Nanobody design against a Lolium mitochondrial import inner membrane translocase subunit

Target sequence: MDASGVNPRLLALIEEEKRKVIANEIIAKLTDTCWDKCITGSIGSSFSNSEVACLSNCAARFAELKMHIMQQFQKR

Starting nanobody, numbered sequentially along the chain: QVQLQESGGGLVQAGGSLRLSCAASGRTDGILLSGWYRQAPGKERELVATITPRSVTDYADSVRGRFTIARDNAKNTVYLQMNSLNPEDTAVYYCNALSFDADDVKIVFYWGQGTQVTVSS

Structure prediction before any mutation:
Amino acid sequence: MDASGVNPRLLALIEEEKRKVIANEIIAKLTDTCWDKCITGSIGSSFSNSEVACLSNCAARFAELKMHIMQQFQKR
Amino acid sequence: QVQLQESGGGLVQAGGSLRLSCAASGRTDGILLSGWYRQAPGKERELVATITPRSVTDYADSVRGRFTIARDNAKNTVYLQMNSLNPEDTAVYYCNALSFDADDVKIVFYWGQGTQVTVSS
């Protein structure tokens, strides 16, 4: 136990979980924004070629975002 | 598309406090993560703190427990409360926003101009 009365391993797990919460919030917001931009038609139909292209471009932004998040968490 | 303006820097004695403000304007609805970075002379820019739109925060180890990042969503403003300052905190402090520009489908970083914080011994 440290001076705070909290197990150091538990503190490390809490901080790691907090970083996951941050990443999930960012990814969720990107997902919602991309859906709203790309999907303008009926629900339950197949996606048009333009909707597929839009979603594919957005998917590439997920990879970029994951790289940025990982770099930020590693530079503490 | 997003403009960031820092304020609140200045000269303070060791042990003192300052509060920095970063006002965001323009297309702020795409902001995914806001933060503060700092750069001391001759050193690389380093992350100080981040905050999400839902106010989940994270801090660099060197400032944890001394600095607090917060946001006021109504004013589109992010704050950095800096307590127990020491000379090693002397730097130019930059506000940053990681944003998604939906019109161009791009991840974009926005930076403010910086505000000087000087901590005298």

Every structure and outcome here is computed, and none is measured in an assay.

Trial 1. With L32F and P53A, the predicted interface is likely far worse than that of the parent sequence, here the starting nanobody. Binder L32 in CDR1 lies against target I26, K29 and L65, while P53 in CDR2 only grazes target E25 and K29. The variant has no reliable pose. A ring may fit poorly in the leucine's place, or the loop may need proline's rigidity.

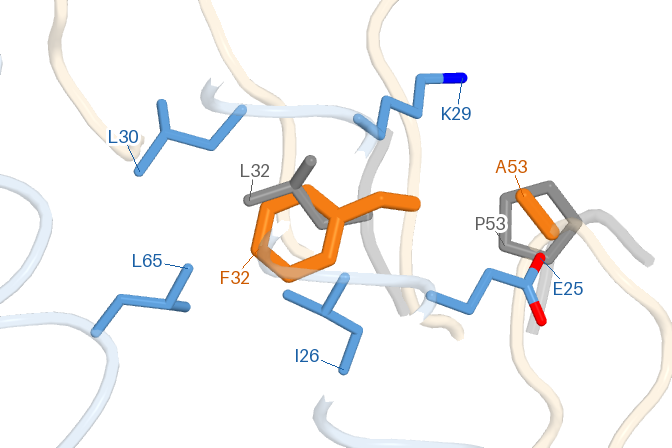
L32F and P53A, laid onto the parent pose near target E25, I26, K29 and L65, with old side chains gray, new ones orange and target residues blue. Only one of the repeated predictions is pictured each time, with dashes for its possible hydrogen bonds; only those that persist from model to model count as bonds in the text.

Trial 2. Once L98R and V105W are introduced, the nanobody is predicted to become a much weaker binder. Both are in CDR3, where L98 rests on target L65, and V105 on target K37, N57 and C58. The variant cannot be placed with confidence. Arginine brings charge to a nonpolar contact and tryptophan adds bulk, but this trial cannot separate the two.

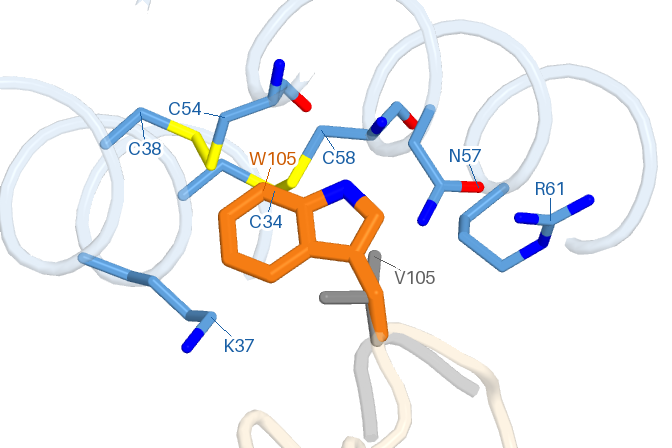
V105W, laid onto the parent pose near target K37, C54, N57 and C58.

Trial 3. The I31L, L33V, F100L form is predicted to grip the target far less tightly. In the parent, I31 makes a backbone hydrogen bond to target K29, L33 contacts target I26, and F100 in CDR3 spans target L30, T33, C34 and R61. No dependable pose emerges. All three side chains stay hydrophobic, so shape and size probably matter here.

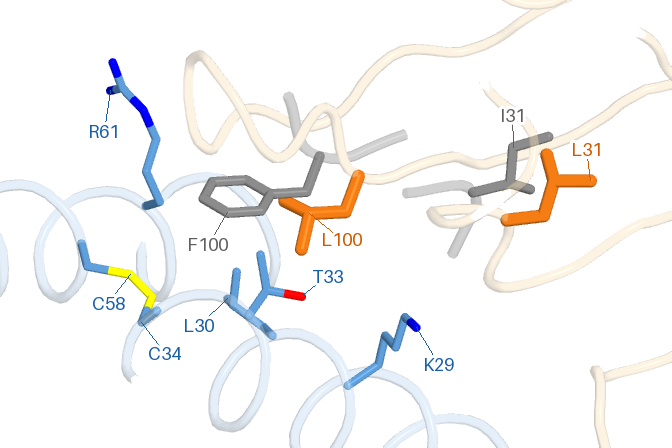
F100L and I31L near target K29, L30, T33, C34 and R61.

Trial 4. The predicted affinity conferred by G30D and L33Y roughly equals that of the parent sequence. In CDR1, D30 brushes target K29 where glycine has no steady contact. Y33 keeps the packing on target I26 and adds packing and a hydrogen bond to target H68. However, binder I31 loses its bond to target K29 and binder L98 leaves target L65, so gains and losses may cancel. Neither mutation is kept.

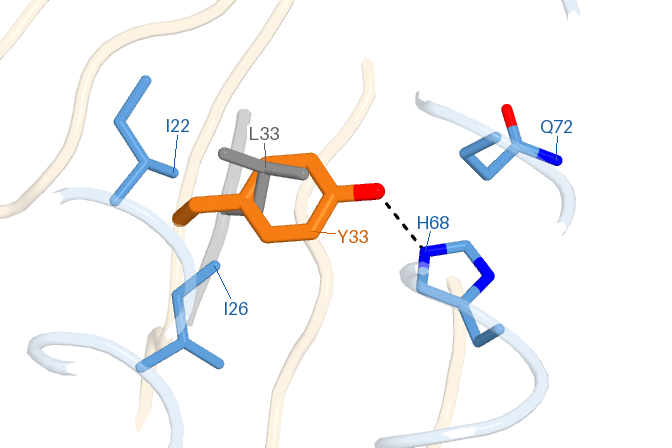
L33Y near target I26 and H68.

Trial 5. For L32V, D58Y and F109S, the modelled interface is likely worse than the parent's. D58 in CDR2 has a salt bridge to target R19 but also sits near the like charge of target E15, and F109 in CDR3 leans on target H68. The variant's pose is uncertain. Valine may be too short for the leucine's contacts, though the other mutations could also contribute.

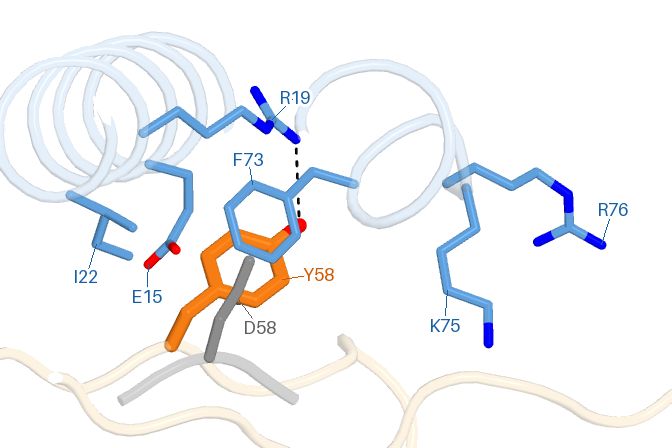
D58Y near target E15, R19 and F73.

Trial 6. Once L33P and D58Q are in place, the nanobody is expected to bind far more weakly. There is no trustworthy pose to inspect. Proline may distort CDR1 where L33 meets target I26, and glutamine lacks the charge that pairs D58 with target R19.

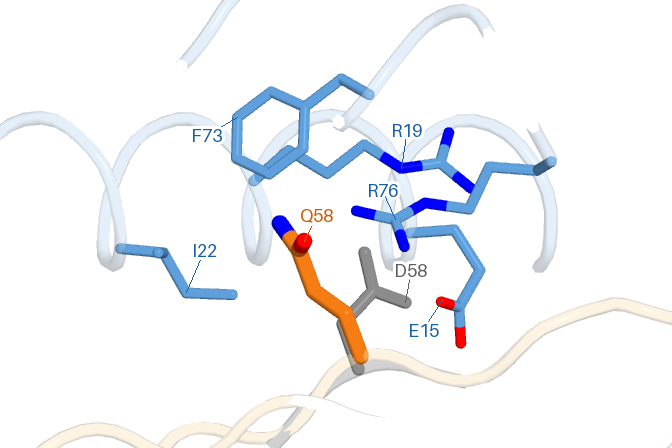
D58Q, laid onto the parent pose near target E15 and R19.

Trial 7. The L32R, Y59L, F109L form is modelled as holding the target much less tightly. Y59 in CDR2 has no steady target contact to lose, whereas F109 packs against target H68. The model settles on no clear arrangement. Arginine is a plausible culprit, since it puts a positive charge beside target K29 and the nonpolar I26 and L65.

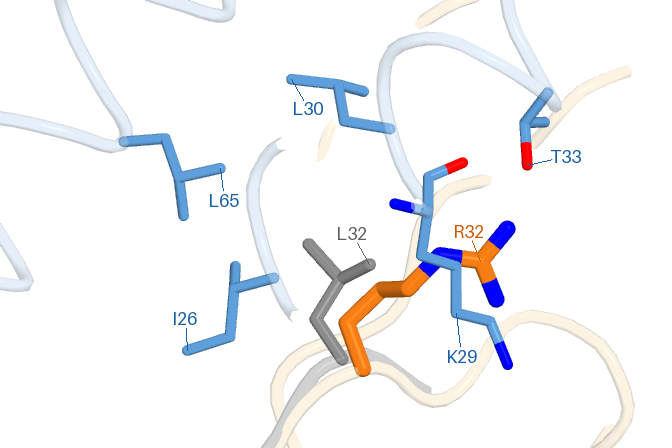
L32R, laid onto the parent pose near target I26, K29 and L65.

Trial 8. With L32I and D58G, predicted affinity trails that of the parent sequence by a wide margin. Isoleucine moves the branch of the side chain facing target I26, K29 and L65, and glycine removes the acid facing target R19. Again the pose is unresolved. Aromatic, shorter, charged and isomeric replacements for binder L32 have all accompanied losses, which suggests a specific fit, although none is tested alone.

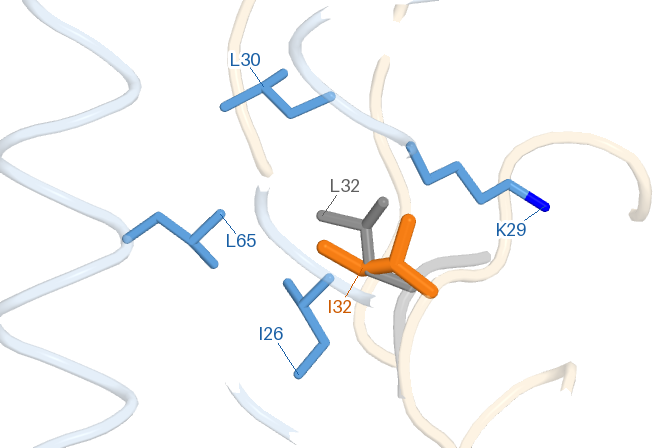
L32I, laid onto the parent pose near target I26, K29 and L65.

Trial 9. For T52V, T57E and Y59L, all in CDR2, the predicted interface is likely about as good as the parent's. V52 gives up threonine's hydrogen bond to target E25 but extends its packing from target I22 and E25 to I26. E57 keeps a backbone bond to target K18 and adds a salt bridge to it, while position 59 still makes no steady contact. Binder R54 exchanges its backbone bond to target E25 for a salt bridge. These trades appear to balance, and the parent stays.

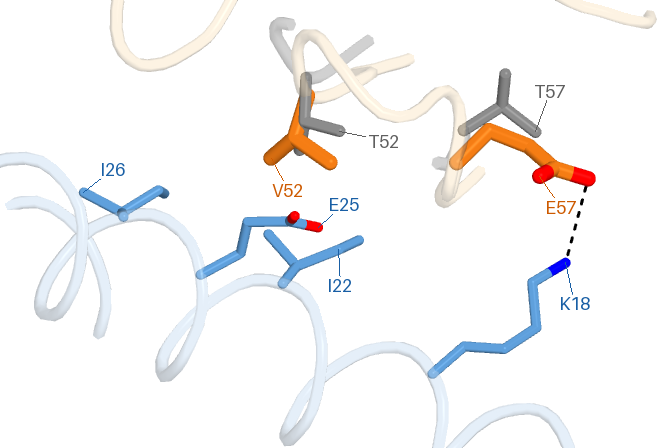
T52V and T57E near target K18, I22, E25 and I26.

Trial 10. Once G30D and F109N are introduced, the nanobody is predicted to become a tighter binder. D30, like the glycine before it, has no steady contact. N109 only skims target H68, where phenylalanine packs in the parent, and binder L98 now reaches that histidine. The smaller side chain may make room for L98, but the contacts do not clearly explain the gain. Both mutations enter the parent sequence.

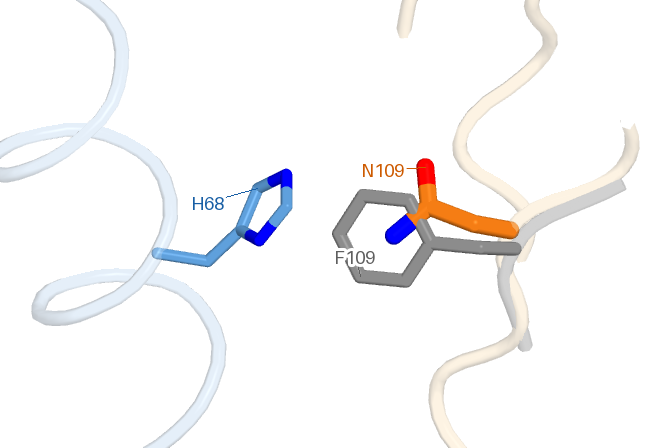
F109N beside target H68.

Trial 11. The R54S, D103L form is expected to grip the target less tightly. S54 retains the backbone hydrogen bond to target E25 and adds another hydrogen bond, but lacks arginine's packing there. Position 103 in CDR3 remains at the fringe of target K37. Both mutations remove a charge complementary to the nearby target residue, which may outweigh new bonds from binder Y59 and D61 to target R76.

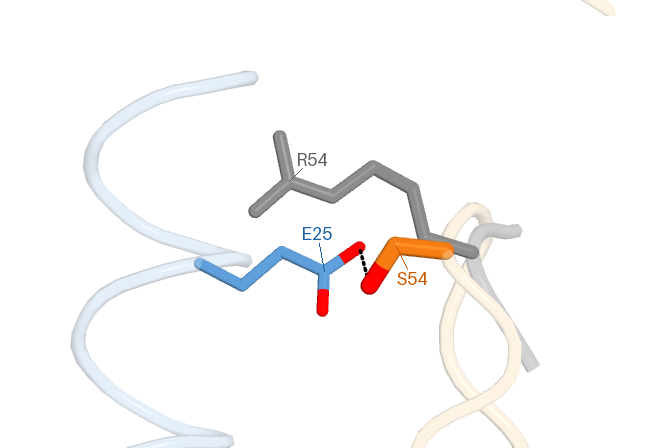
R54S beside target E25.

Trial 12. The computed affinity conferred by R54Y and N109A falls far short of the parent's. The variant has no convincing pose. Tyrosine removes the flexible, positive side chain lying along target E25, and alanine removes a polar group near target H68. Either could be responsible, though this and trial 11 both fit a preference for arginine at binder position 54.

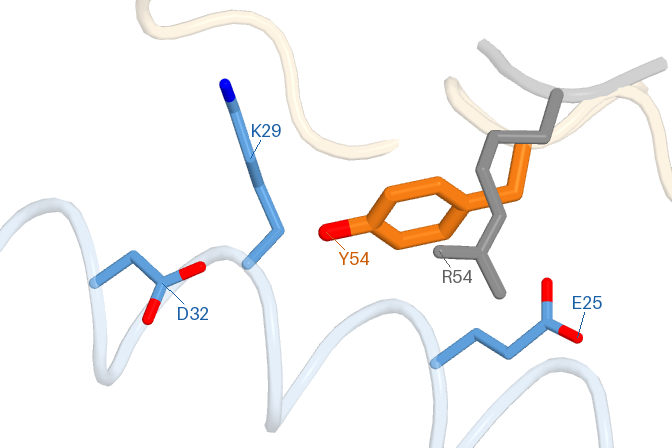
R54Y near target E25 and K29.

Trial 13. With L33P and L98K, the predicted interface is likely much poorer than that of the parent sequence. L33 contacts target I26, and L98 now touches both target L65 and H68. No reliable placement is found. The pair repeats two features of earlier losses: proline at binder position 33 and a positive charge at 98.

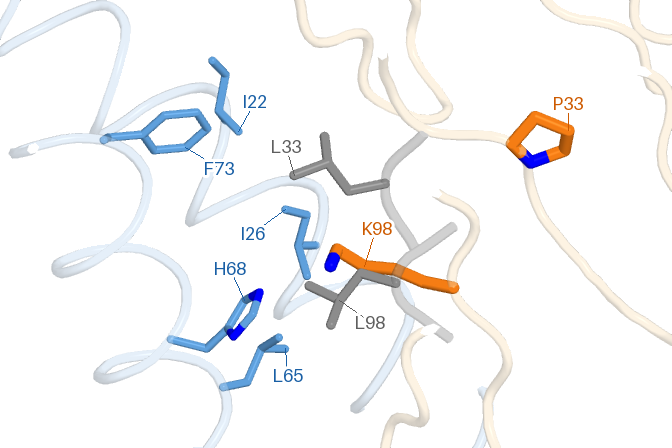
L98K and L33P, laid onto the parent pose near target I26, L65 and H68.

Trial 14. Once D58L and V105W are introduced, the nanobody is modelled as a tighter binder. L58 gives up the salt bridge to target R19, escapes the like charge of target E15, and packs against target K18, I22 and F73. W105 covers target C54, N57 and C58 and makes a backbone hydrogen bond to target R61. Binder D30 also gains a salt bridge to target K37. Broader nonpolar contact at both sites plausibly explains the gain. It also casts suspicion on L98R in trial 2, although the parent differs. Both mutations are carried forward.

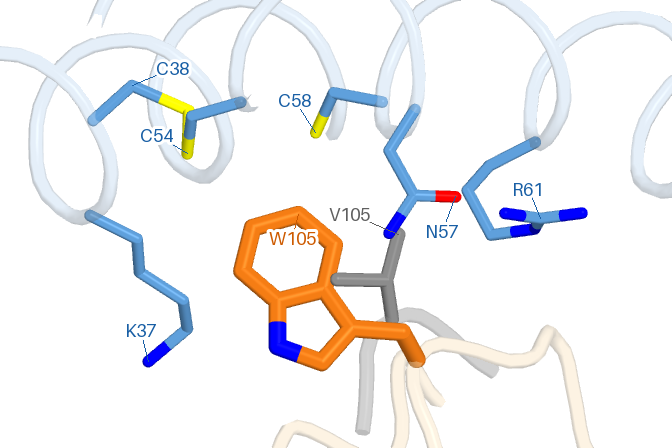
V105W near target C54, N57, C58 and R61.

Trial 15. The T52G, V56M, Y59N form is predicted to hold the target more tightly. G52 loses threonine's packing and hydrogen bond, and N59 only grazes target E15. M56 keeps valine's contacts with target V21 and I22, reaches K18, and makes a backbone hydrogen bond to E25. Binder T50 gains a hydrogen bond to target Q72 and packing on F73. Glycine may let CDR2 resettle while methionine covers more of the helix. All three join the parent sequence.

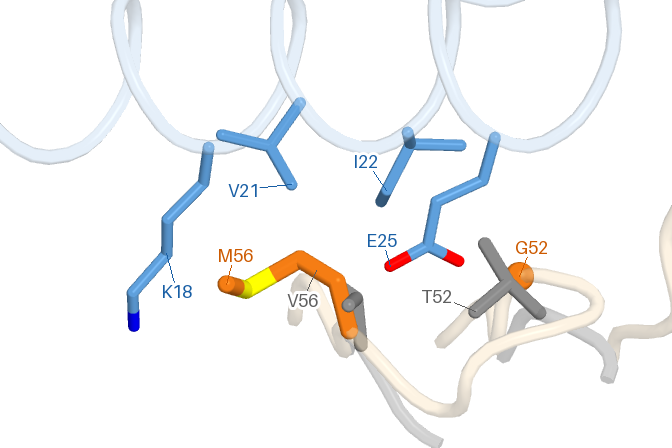
V56M and T52G near target K18, V21, I22 and E25.

Trial 16. With L33R, G52K and P53F, expected affinity lags far behind the parent's. L33 rests on target I26, G52 lies just off target I22 and E25, and P53 now fits against target E25, I26 and K29. The variant's position cannot be resolved. Three larger side chains, two of them positive, may crowd this closely fitted, partly nonpolar patch.

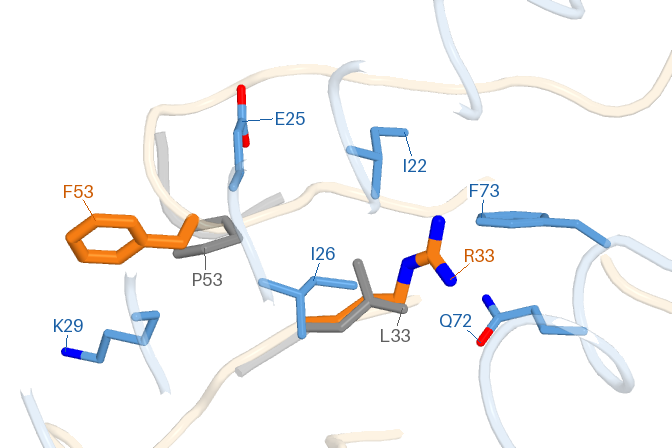
P53F and L33R, laid onto the parent pose near target E25, I26 and K29.

Trial 17. For L33E and S55R, the computed interface is likely worse than that of the parent sequence. E33 still contacts target I26, but brings a charge to a hydrophobic partner. R55 in CDR2 makes a backbone hydrogen bond to target E25, which serine hardly reaches, yet forms no salt bridge. Binder T50 loses its bond to target Q72. That loss and the mismatched charge may explain the decline.

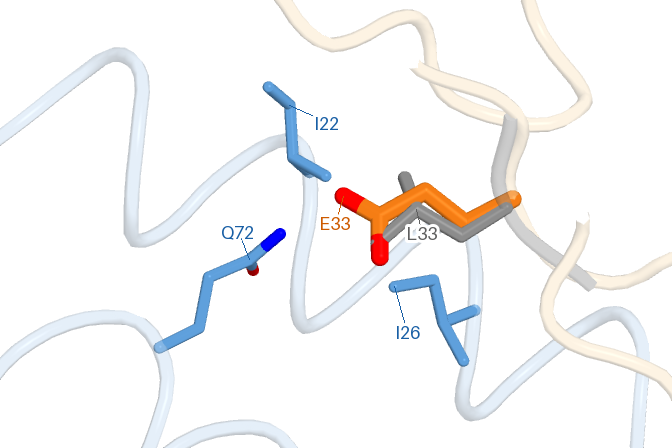
L33E near target I22, I26 and Q72.

Trial 18. Once D29E, R54I and L98G are introduced, the nanobody is predicted to become a far weaker binder. E29 in CDR1 keeps the backbone bond to target K29, and I54 keeps the backbone bond and packing on target E25, though without arginine's charge. G98 loses the contact with target H68. Binder T50 and framework Y37 both lose hydrogen bonds to target Q72, so removing the leucine may unsettle that part of the interface.

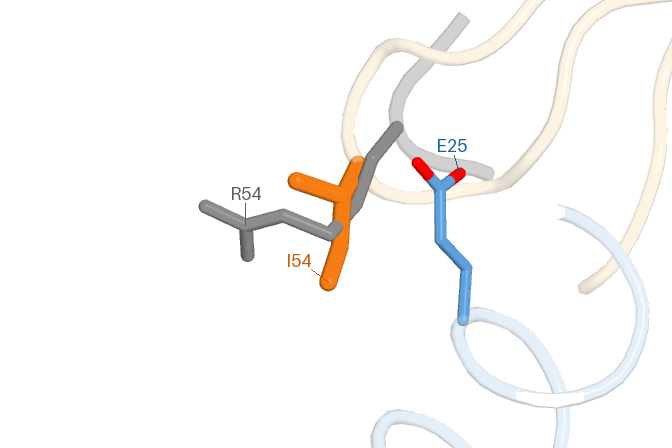
R54I beside target E25.

The best design comes from trial 15 and carries G30D, T52G, V56M, D58L, Y59N, V105W and F109N. It is predicted to bind far better than the starting nanobody, with moderate confidence in the interface.

Final sequence: QVQLQESGGGLVQAGGSLRLSCAASGRTDDILLSGWYRQAPGKERELVATIGPRSMTLNADSVRGRFTIARDNAKNTVYLQMNSLNPEDTAVYYCNALSFDADDWKIVNYWGQGTQVTVSS

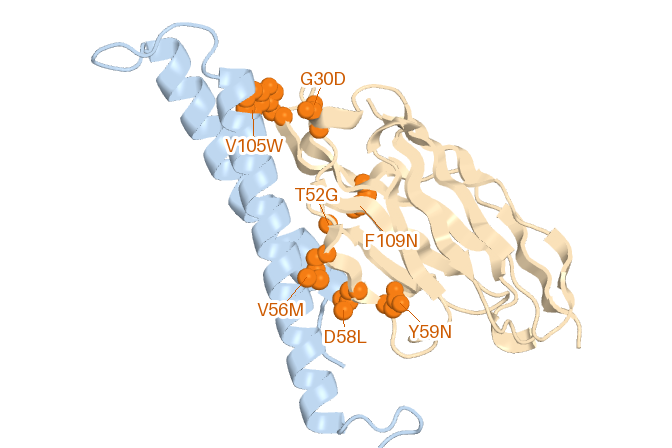
The final complex, with the target pale blue, the binder pale orange and side chains that differ from the start as orange spheres.

The predictions favor broad nonpolar coverage of this target's helices, though every trial combines mutations, so individual preferences remain inferences. Binder L32, L33 and P53 surround target I26, and M56 and L58 cover target K18, V21, I22 and F73. In CDR3, the favored design has aromatics at 100, against target L30 and T33, and at 105, against target C54, N57 and C58. Aliphatic L98 and I107 meet target H68. Binder position 52 can be as small as glycine.

Around this packing, the predictions favor complementary polar partners: binder D30 with target K37, R54 with target E25, framework R64 with target E15, Y37 and T50 with target Q72, and N109 with target H68. Extra salt bridges do not guarantee a predicted gain, and the original one at binder position 58 is dispensable. The changes to avoid are replacing binder L32, P53, R54, L98 or F100, and putting proline or a charge at binder position 33, since every variant containing one is predicted to bind more weakly.